How can a small protein grip a surface where acids, bases and hydrophobic side chains lie close together? The site on this rhodanese-like domain-containing protein, from a Sphingobacteriaceae bacterium, mixes all three across helices and loops, so a charge that attracts one residue may repel its neighbor.

Target sequence: MKNRNGMLMLTVAFSLILLSNCQSQTNNKQEVEPQKNEIMKNKEIIVDVRSPEEWEFDGHADCSVNYPLDEIQDKVEDLKKYDHIVLVCRSGNRAGVAKRILEQAGLKNVENKGPWQNAVCPN

Starting minibinder, 91 residues: ESREERLRRRAREVFEREVGRVDDEELRERARRRGLPEEDAERVIERIRRLNERAFERLVRRAPYEPPGEYREEYEFLRRRPEELLREAAQ

Predicted structure:
């Protein structure tokens, strides 16, 4: 279980080579989802950083997603898509650790709301 | 002993200290005291074992980088889960 960094480097280099070879392209199609065009919506996500077992068996806010603390680093790119990230856990301790991890990765609007019961789901 | 084996052995020591060892015969006795039929008891014991195995494998993948104190509440949850599942099954 090792050597995963080497594979990541190889894929990045391969992508750059493909970019220099754009000949059939016409394409300005595709990215026409101008993020701006629909940015009229504020995106908030409520993330519960408890274990999957706690989330399933102790209850959780219906609108929350379960990203356990030990996986939160792997979710940084997904979380960058949101304007506001609310973190909850059992008491707030794990959510505080997750907040520091996400802030160190460059996310700005991250709030620790403590216990998962404090999450407020929109109707 | 490879580094991976050392980390896994260390993770097992932490898990057993914080959560406790799963002892099937002790769990069967607890189920009998609650009046569970033997077949129901075995299903609950298997569920307990699977839950602990999944939790341990997460620990192996991320620990020992994360100190036990940050996961104290998760360990407390896992420690209580066998009795909760046995109680629910007896109802």
């Amino acid at each position: 279980m090792k050597n995963r960094n080497g594979m990541l480097m190889l894929t990045v280099a391969f992508s750059l080579i493909l970019l220099s070879n754009c000949q059939s392209q016409t394409n300005n199609k595709q990215e026409v989802e101008p993020q701006k065009n629909e940015i009229m919506k504020n995106k908030e996500i409520i993330v519960d950083v408890r274990s999957p077992e706690e989330w399933e068996f102790d209850g959780h806010a219906d609108c929350s997603v379960n990203y356990p603390l030990d996986e939160i680093q792997d979710k940084v790119e997904d979380l960058k898509k949101y304007d506001h990230i609310v973190l909850v856990c059992r008491s707030g301790n794990r959510a505080g650790v997750a907040k520091r991890i996400l802030e160190q990765a460059g996310l700005k609007n991250v709030e620790n709301k403590g216990p998962w019961q404090n999450a407020v789901c929109p109707n | 002993e490879s580094r991976e084996e050392r980390l896994r052995r260390r993770a097992r020591e932490v898990f057993e200290r914080e959560v406790g060892r799963v002892d099937d015969e002790e769990l069967r006795e607890r189920a009998r005291r609650r009046g569970l039929p033997e077949e129901d008891a075995e299903r609950v014991i298997e569920r307990i074992r699977r839950l602990n195995e999944r939790a341990f494998e997460r620990l192996v993948r991320r620990a020992p980088y994360e100190p036990p104190g940050e996961y104290r509440e998760e360990y407390e949850f896992l420690r209580r889960r066998p009795e909760e599942l046995l109680r629910e099954a007896a109802q």

All structures and binding outcomes here are computed predictions, not measurements. Each design is compared with the baseline, the best design so far, which is initially the starting sequence. Mutations are always in the binder.

Is the binder improved by R62F+E70L+F77E? Arg62, in helix 3, rests on target Asp70, and Glu70, in the following loop, on target Val97. Phe77, in helix 4, lies across target Glu53, Glu54, Phe57 and Asp58.

Prediction: It appears not; binding worsens greatly, and no reliable pose emerges. Replacing a broad ring with an acid beside three target acids is a plausible cause.

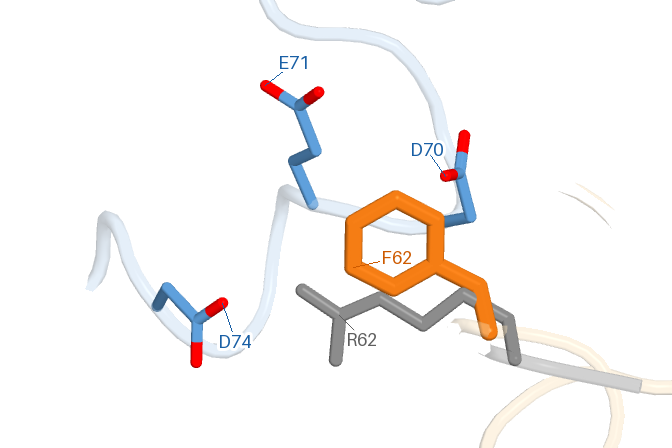
R62F near target Asp70, Glu71 and Asp74, with the old side chain gray, the new one orange and target residues blue. Each close-up shows one of several predicted models, with close polar atoms joined by dashes; the text goes by what most predictions agree on, which may be fewer bonds.

Does R62H+E73N improve complementarity with the target? Arg62 touches target Asp70, while the loop residue Glu73 packs against target Arg90, hydrogen-bonds to Ser91 and forms a salt bridge with Arg94.

Prediction: No, binding is far worse, with no dependable placement. Both mutations remove a charge facing an opposite one, so either could be responsible.

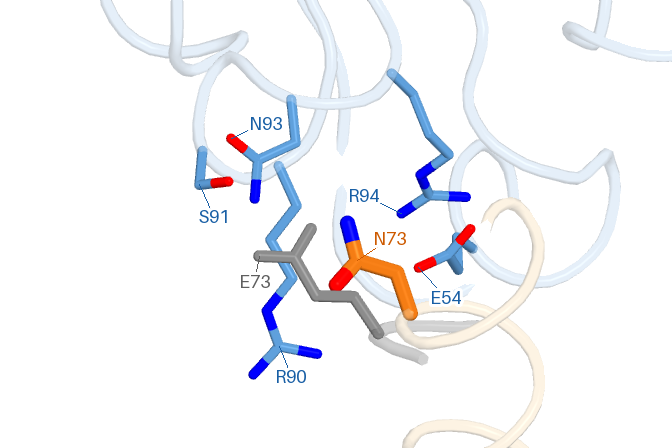
E73N beside target Arg90, Ser91 and Arg94.

Would you say E4D+E73L pushes predicted affinity up or down? Glu4, in helix 1, has no lasting target contact, whereas Glu73 engages target Arg90, Ser91 and Arg94.

Prediction: Sharply down, and the pose is uncertain. Leucine can form neither the side-chain hydrogen bond nor the salt bridge, making it the likelier cause.

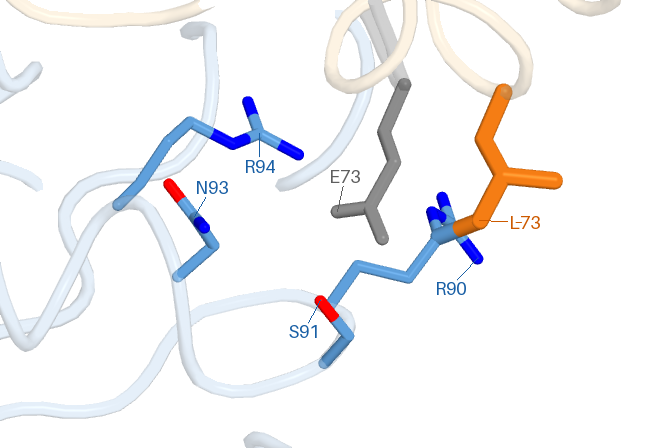
E73L among target Arg90, Ser91, Asn93 and Arg94.

If we introduce R62Y+E70V+R72M, should we expect improvement? Arg62 meets target Asp70 and Glu70 meets target Val97; Arg72, in the loop, has no regular partner.

Prediction: Yes, improvement is expected, and this becomes the baseline. Tyr62 packs against target Leu69 and Asp70, Val70 against target Arg94 and Val97, and Met72 makes no steady contact. Better coverage of nonpolar surface probably outweighs the loss of contacts with target Pro52 and Phe57 elsewhere on helix 3.

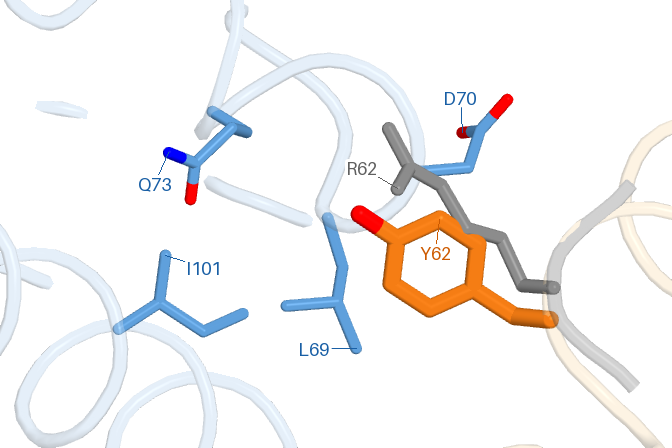
R62Y near target Leu69, Asp70 and Ile101.

Is the binder improved by Y62R+V70E+A89S? Tyr62 covers target Leu69 and Asp70, Val70 touches target Arg94 and Val97, and Ala89, in helix 4, has no steady contact.

Prediction: It appears not; binding worsens. Arg62 keeps both partners but approaches the like charge of target Arg94, and Glu70 only grazes target Asn93 and Val97. Ser89 finds no partner. Since Met72 remains, the earlier gain probably comes from position 62, position 70 or both.

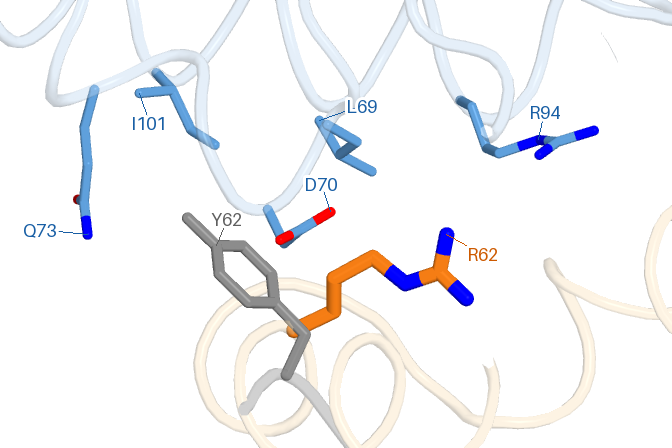
Y62R near target Leu69, Asp70 and Arg94.

Does R58E+E66R+V70W give a better fit to the target? Arg58, in helix 3, pairs with target Glu53 and touches Asp70. The loop's Glu66 pairs with target Arg100, and Val70 lies against target Arg94 and Val97.

Prediction: No, binding worsens greatly, leaving no credible pose. Two charge reversals could turn attraction into repulsion, and tryptophan may crowd the loop.

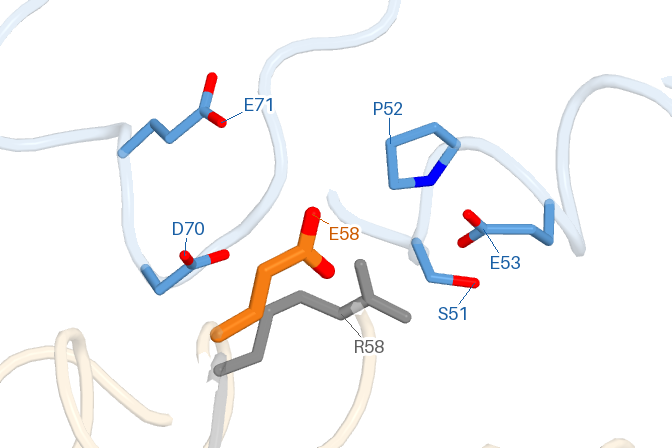
R58E near target Pro52, Glu53, Asp70 and Glu71.

In your view, does V70I+E73D move predicted affinity up or down? Val70 contacts target Arg94 and Val97. In this baseline, Glu73 packs against target Arg90 and hydrogen-bonds to the side chain and backbone of Ser91.

Prediction: Neither direction, it seems, so the baseline stays. Asp73 keeps those contacts and, like binder Glu74, gains a salt bridge to target Arg94. Ile70 touches only target Val97, so gains and losses may cancel.

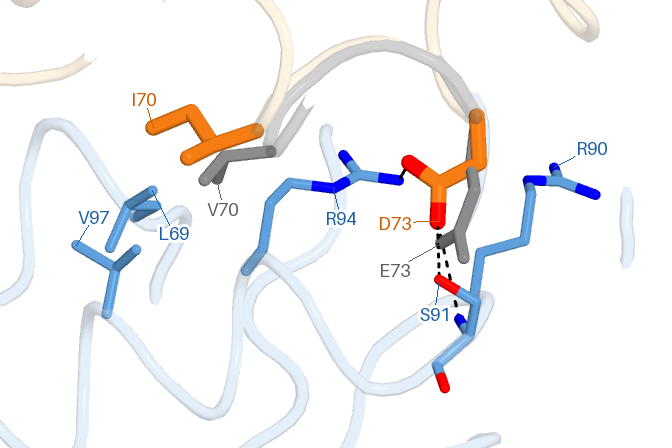
V70I+E73D beside target Ser91, Arg94 and Val97.

Should we expect a better binder from L51R+V70R+E73D? Leu51, in helix 3, leans on target Glu53, Val70 on target Arg94 and Val97, and Glu73 on target Arg90 and Ser91.

Prediction: No, expect a steep decline, with no settled pose. Asp73 is tolerated in the previous design, so suspicion falls on the arginines, particularly Arg70, which may repel target Arg94.

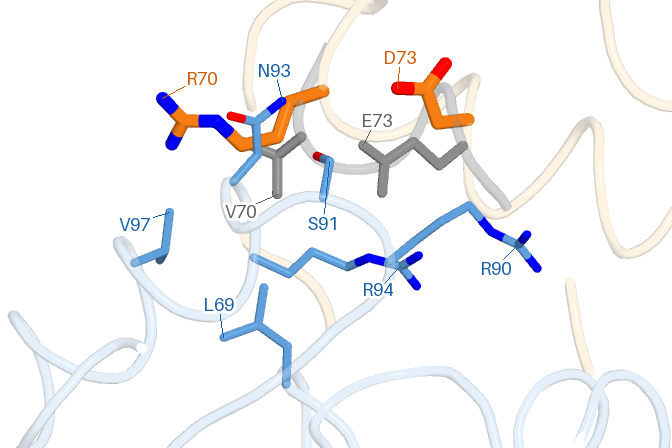
V70R+E73D near target Arg90, Arg94 and Val97.

Is the binder improved by R54Y+E74T+R81Y? Arg54, in helix 3, forms a salt bridge with target Glu53. In helix 4, Glu74 sits near the like charges of target Glu53 and Glu54, and Arg81 packs against target Phe57.

Prediction: It appears not; binding is far worse and the placement unreliable. Losing two positive charges near an acidic patch may outweigh any relief from removing Glu74.

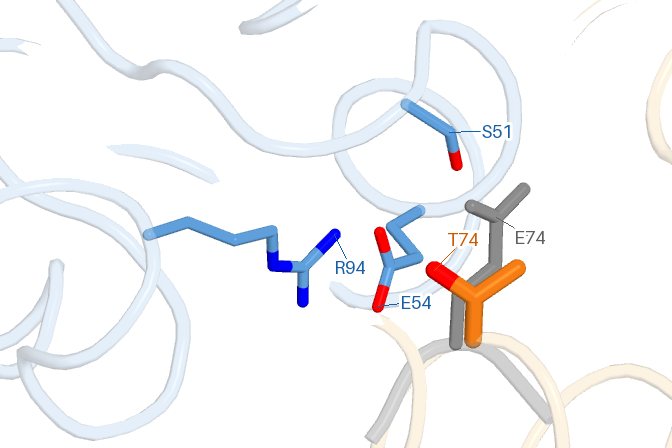
E74T beside target Ser51, Glu54 and Arg94.

Does Y62E+Y71F+F77V improve complementarity at the interface? Tyr62 packs against target Leu69 and Asp70, which the loop's Tyr71 only brushes. Phe77 spans target Glu53, Glu54, Phe57 and Asp58.

Prediction: No, binding worsens greatly, and no convincing complex forms. Glu62 would bring an acid up to target Asp70, and Val77 would cover less surface than the ring; both could contribute.

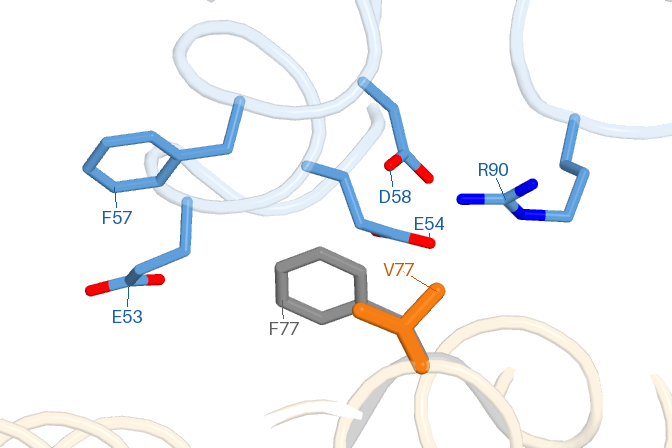
F77V facing target Glu53, Glu54, Phe57 and Asp58.

Which way do you think E66Q+E73N+R81Q pushes predicted affinity? Glu66 pairs with target Arg100, Glu73 contacts target Arg90 and Ser91, and Arg81 rests on target Phe57.

Prediction: Far down, without a trustworthy pose. Amides can still hydrogen-bond, so the result suggests that charge matters at one or more of these positions.

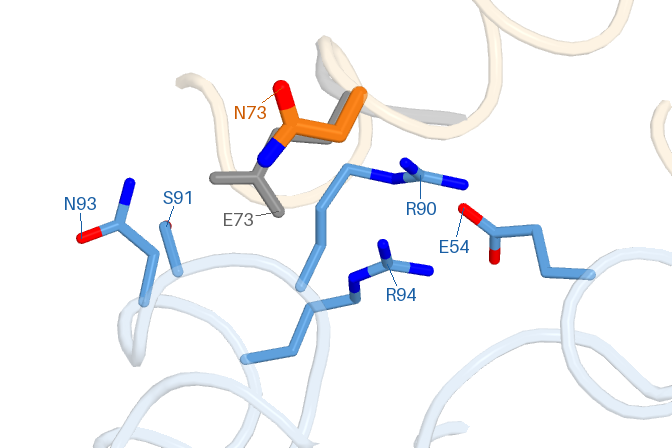
E73N near target Arg90, Ser91, Asn93 and Arg94.

If we introduce R61Q+Y62D, should the binder improve? Arg61, in helix 3, lightly touches target Asp70, while Tyr62 packs against target Leu69 and Asp70.

Prediction: No, expect a large decline, with the pose in doubt. Removing a base and adding an acid beside target Asp70 probably creates repulsion, and the ring's packing goes too.

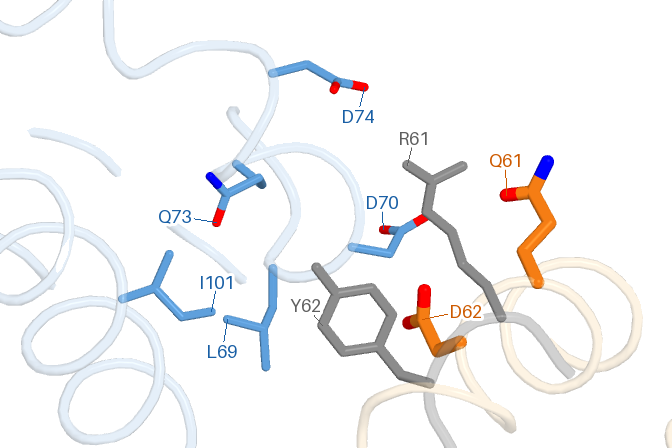
R61Q+Y62D near target Leu69, Asp70 and Asp74.

Is the binder improved by R58N+E73D? Arg58 pairs with target Glu53 and touches Asp70; Glu73 packs against target Arg90 and hydrogen-bonds to Ser91.

Prediction: It appears so, and both mutations enter the baseline. Asp73 adds a salt bridge to target Arg94, while Asn58 keeps only target Asp70. Binder Arg54 switches from target Glu53 to Asp70 and Pro52, and binder Arg47 now pairs with Glu53. The smaller Asn58 may permit this rearrangement, though neither mutation is tested alone.

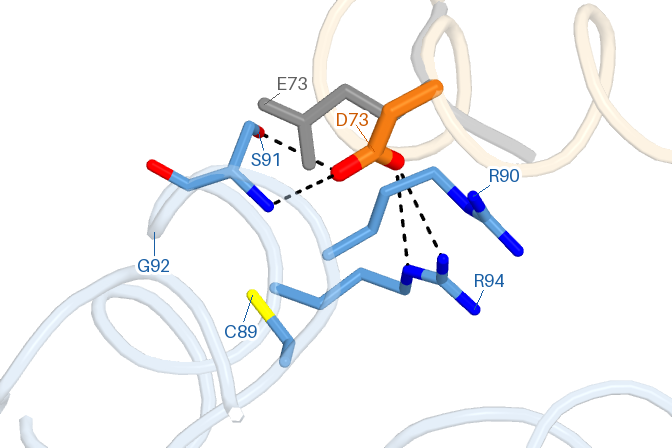
E73D beside target Arg90, Ser91 and Arg94.

Does Y62F+D73Q make the surfaces more complementary? Tyr62 now hydrogen-bonds to the backbone of target Leu69 and packs against Asp70. Asp73 touches target Arg90, bonds to Ser91 through both side chain and backbone, and pairs with Arg94.

Prediction: No, binding worsens. Phe62 keeps target Asp70 but loses the hydrogen bond, while Gln73 loses the salt bridge and the bond to the target backbone. The hydroxyl, the carboxylate or both seem to matter.

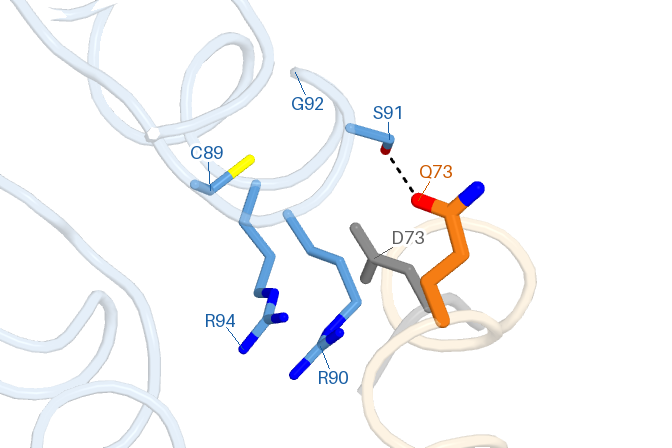
D73Q beside target Arg90, Ser91 and Arg94.

Would you judge that N58R+R81L raises or lowers predicted affinity? Asn58 touches target Asp70, and Arg81 now pairs with target Glu53 while packing against Phe57.

Prediction: It lowers it. Arg58 still touches target Asp70, and Leu81 keeps target Phe57 but loses the salt bridge. Binder Arg54 returns to target Glu53, and binder Arg47 loses its bridge there, supporting the idea that position 58 shapes these pairings.

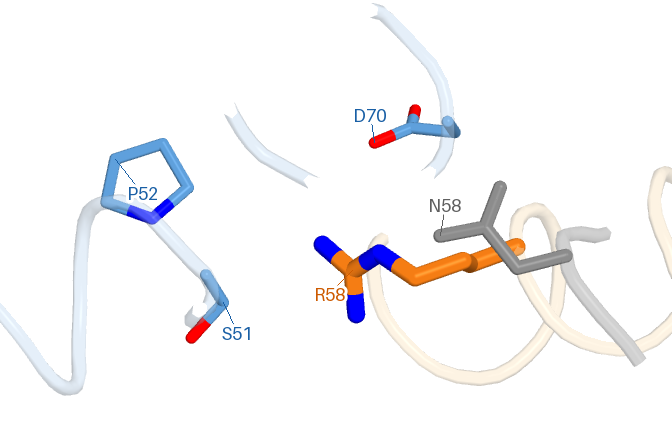
N58R near target Ser51, Pro52 and Asp70.

Should we expect Y62P+D73K to improve the binder? Tyr62 engages target Leu69 and Asp70; Asp73 engages target Arg90, Ser91 and Arg94.

Prediction: No, expect much weaker binding and no clear pose. Proline may distort helix 3, and lysine would put a positive charge beside two target arginines.

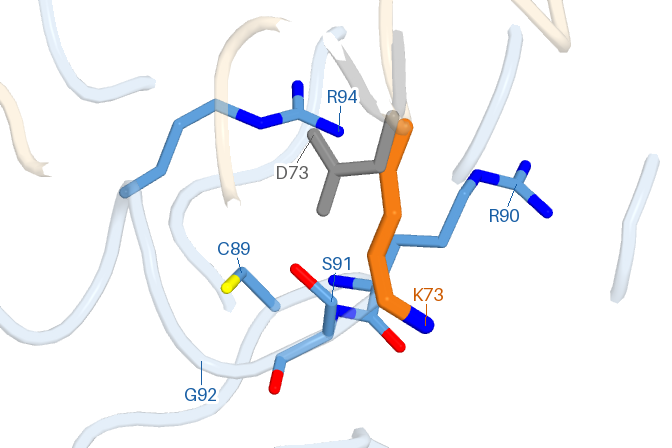
D73K near target Arg90, Ser91 and Arg94.

Is the binder improved by L51R+Y62R+Y65F? Leu51 touches target Glu53, Tyr62 bonds to target Leu69 and packs against Asp70, and the loop's Tyr65 has no steady partner.

Prediction: It appears not; binding worsens greatly. Arg51 still touches target Glu53 and Phe65 remains unpartnered, but Arg62 merely skims target Val97 and Ile101. Binder Asp73 also loses its packing against target Ser91. Losing Tyr62 is the likeliest explanation.

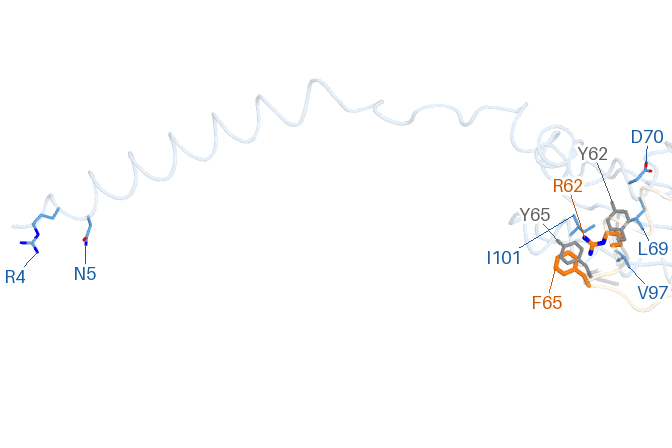
Y62R+Y65F with target Leu69, Asp70, Val97 and Ile101.

Does R50E+Y71M+M72E improve complementarity with the target? Tyr71 now packs against target Leu69 and Arg94, while Arg50, in helix 3, and Met72 have no lasting contacts.

Prediction: Yes, binding improves greatly, giving a new baseline. Met71 keeps target Leu69, and neither glutamate makes a steady contact. Binder Tyr62 gains target Val97 and Ile101, Asp73 adds a backbone hydrogen bond to target Arg90, and Val70 leaves target Arg94 and Val97. Flexible methionine may let the loop settle differently, but the contacts cannot apportion the gain among the three mutations.

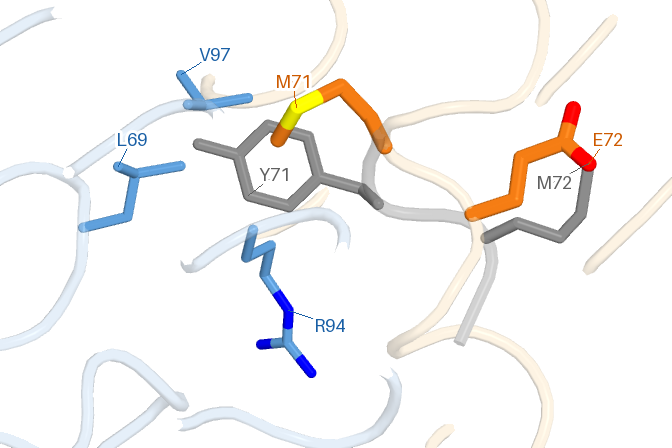
Y71M+M72E near target Leu69, Arg94 and Val97.

What is your opinion: does R47L+E66Q push predicted affinity up or down? Arg47, in helix 3, pairs with target Glu53; Glu66 pairs with target Arg100 and touches Val97.

Prediction: Steeply down, and the binder shifts. Leu47 packs against target Glu53 and Phe57 and Gln66 keeps target Val97, but both salt bridges vanish. Binder Met71 also loses target Leu69, and Asp73 its bond to the backbone of target Ser91. The charge pairs probably help hold the binder in register.

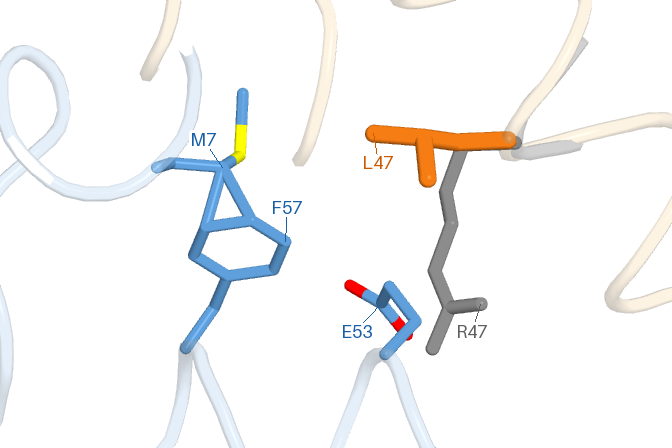
R47L beside target Glu53 and Phe57.

The best design overall carries R50E+R58N+R62Y+E70V+Y71M+R72E+E73D relative to the start. It is predicted to bind far better, with a confidently modeled interface.

Final sequence: ESREERLRRRAREVFEREVGRVDDEELRERARRRGLPEEDAERVIERIRELNERAFENLVRYAPYEPPGVMEDEYEFLRRRPEELLREAAQ

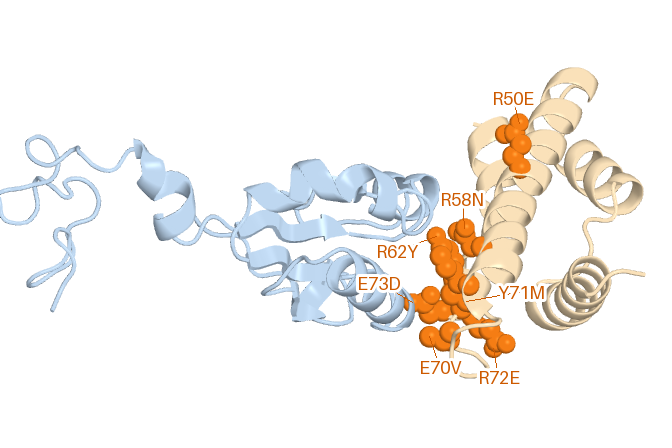
The final complex, with the target pale blue, the binder pale orange and side chains that differ from the start as orange spheres.

What, then, does this target want? The predictions favor tyrosine at binder position 62, hydrogen-bonding to the backbone of target Leu69 and covering Leu69, Asp70, Val97 and Ile101. They also favor an acid at 73, aspartate in the best design, against target Arg90, Ser91 and Arg94. Between them, modest nonpolar side chains suit the loop, with Val70 on target Asn93 and Met71 on target Leu69.

Around this core, the favored design matches charges locally. Binder Glu66, Glu74 and Glu76 pair with target Arg100, Arg94 and Arg90, respectively. Binder Arg47 and Arg81 pair with target Glu53, Arg54 with target Asp70 and Glu71, and Arg80 with target Asp58. A compact Asn58 sits on target Asp70, and the ring of Phe77 covers the acidic patch around target Glu54.

The predictions argue against replacing Tyr62 or Phe77, putting a neutral or basic residue at 73, placing arginine or tryptophan at 70, and stripping the charges from 47, 66 or 81. Because every design combines mutations, the evidence is strongest where a pattern recurs, at positions 62 and 73.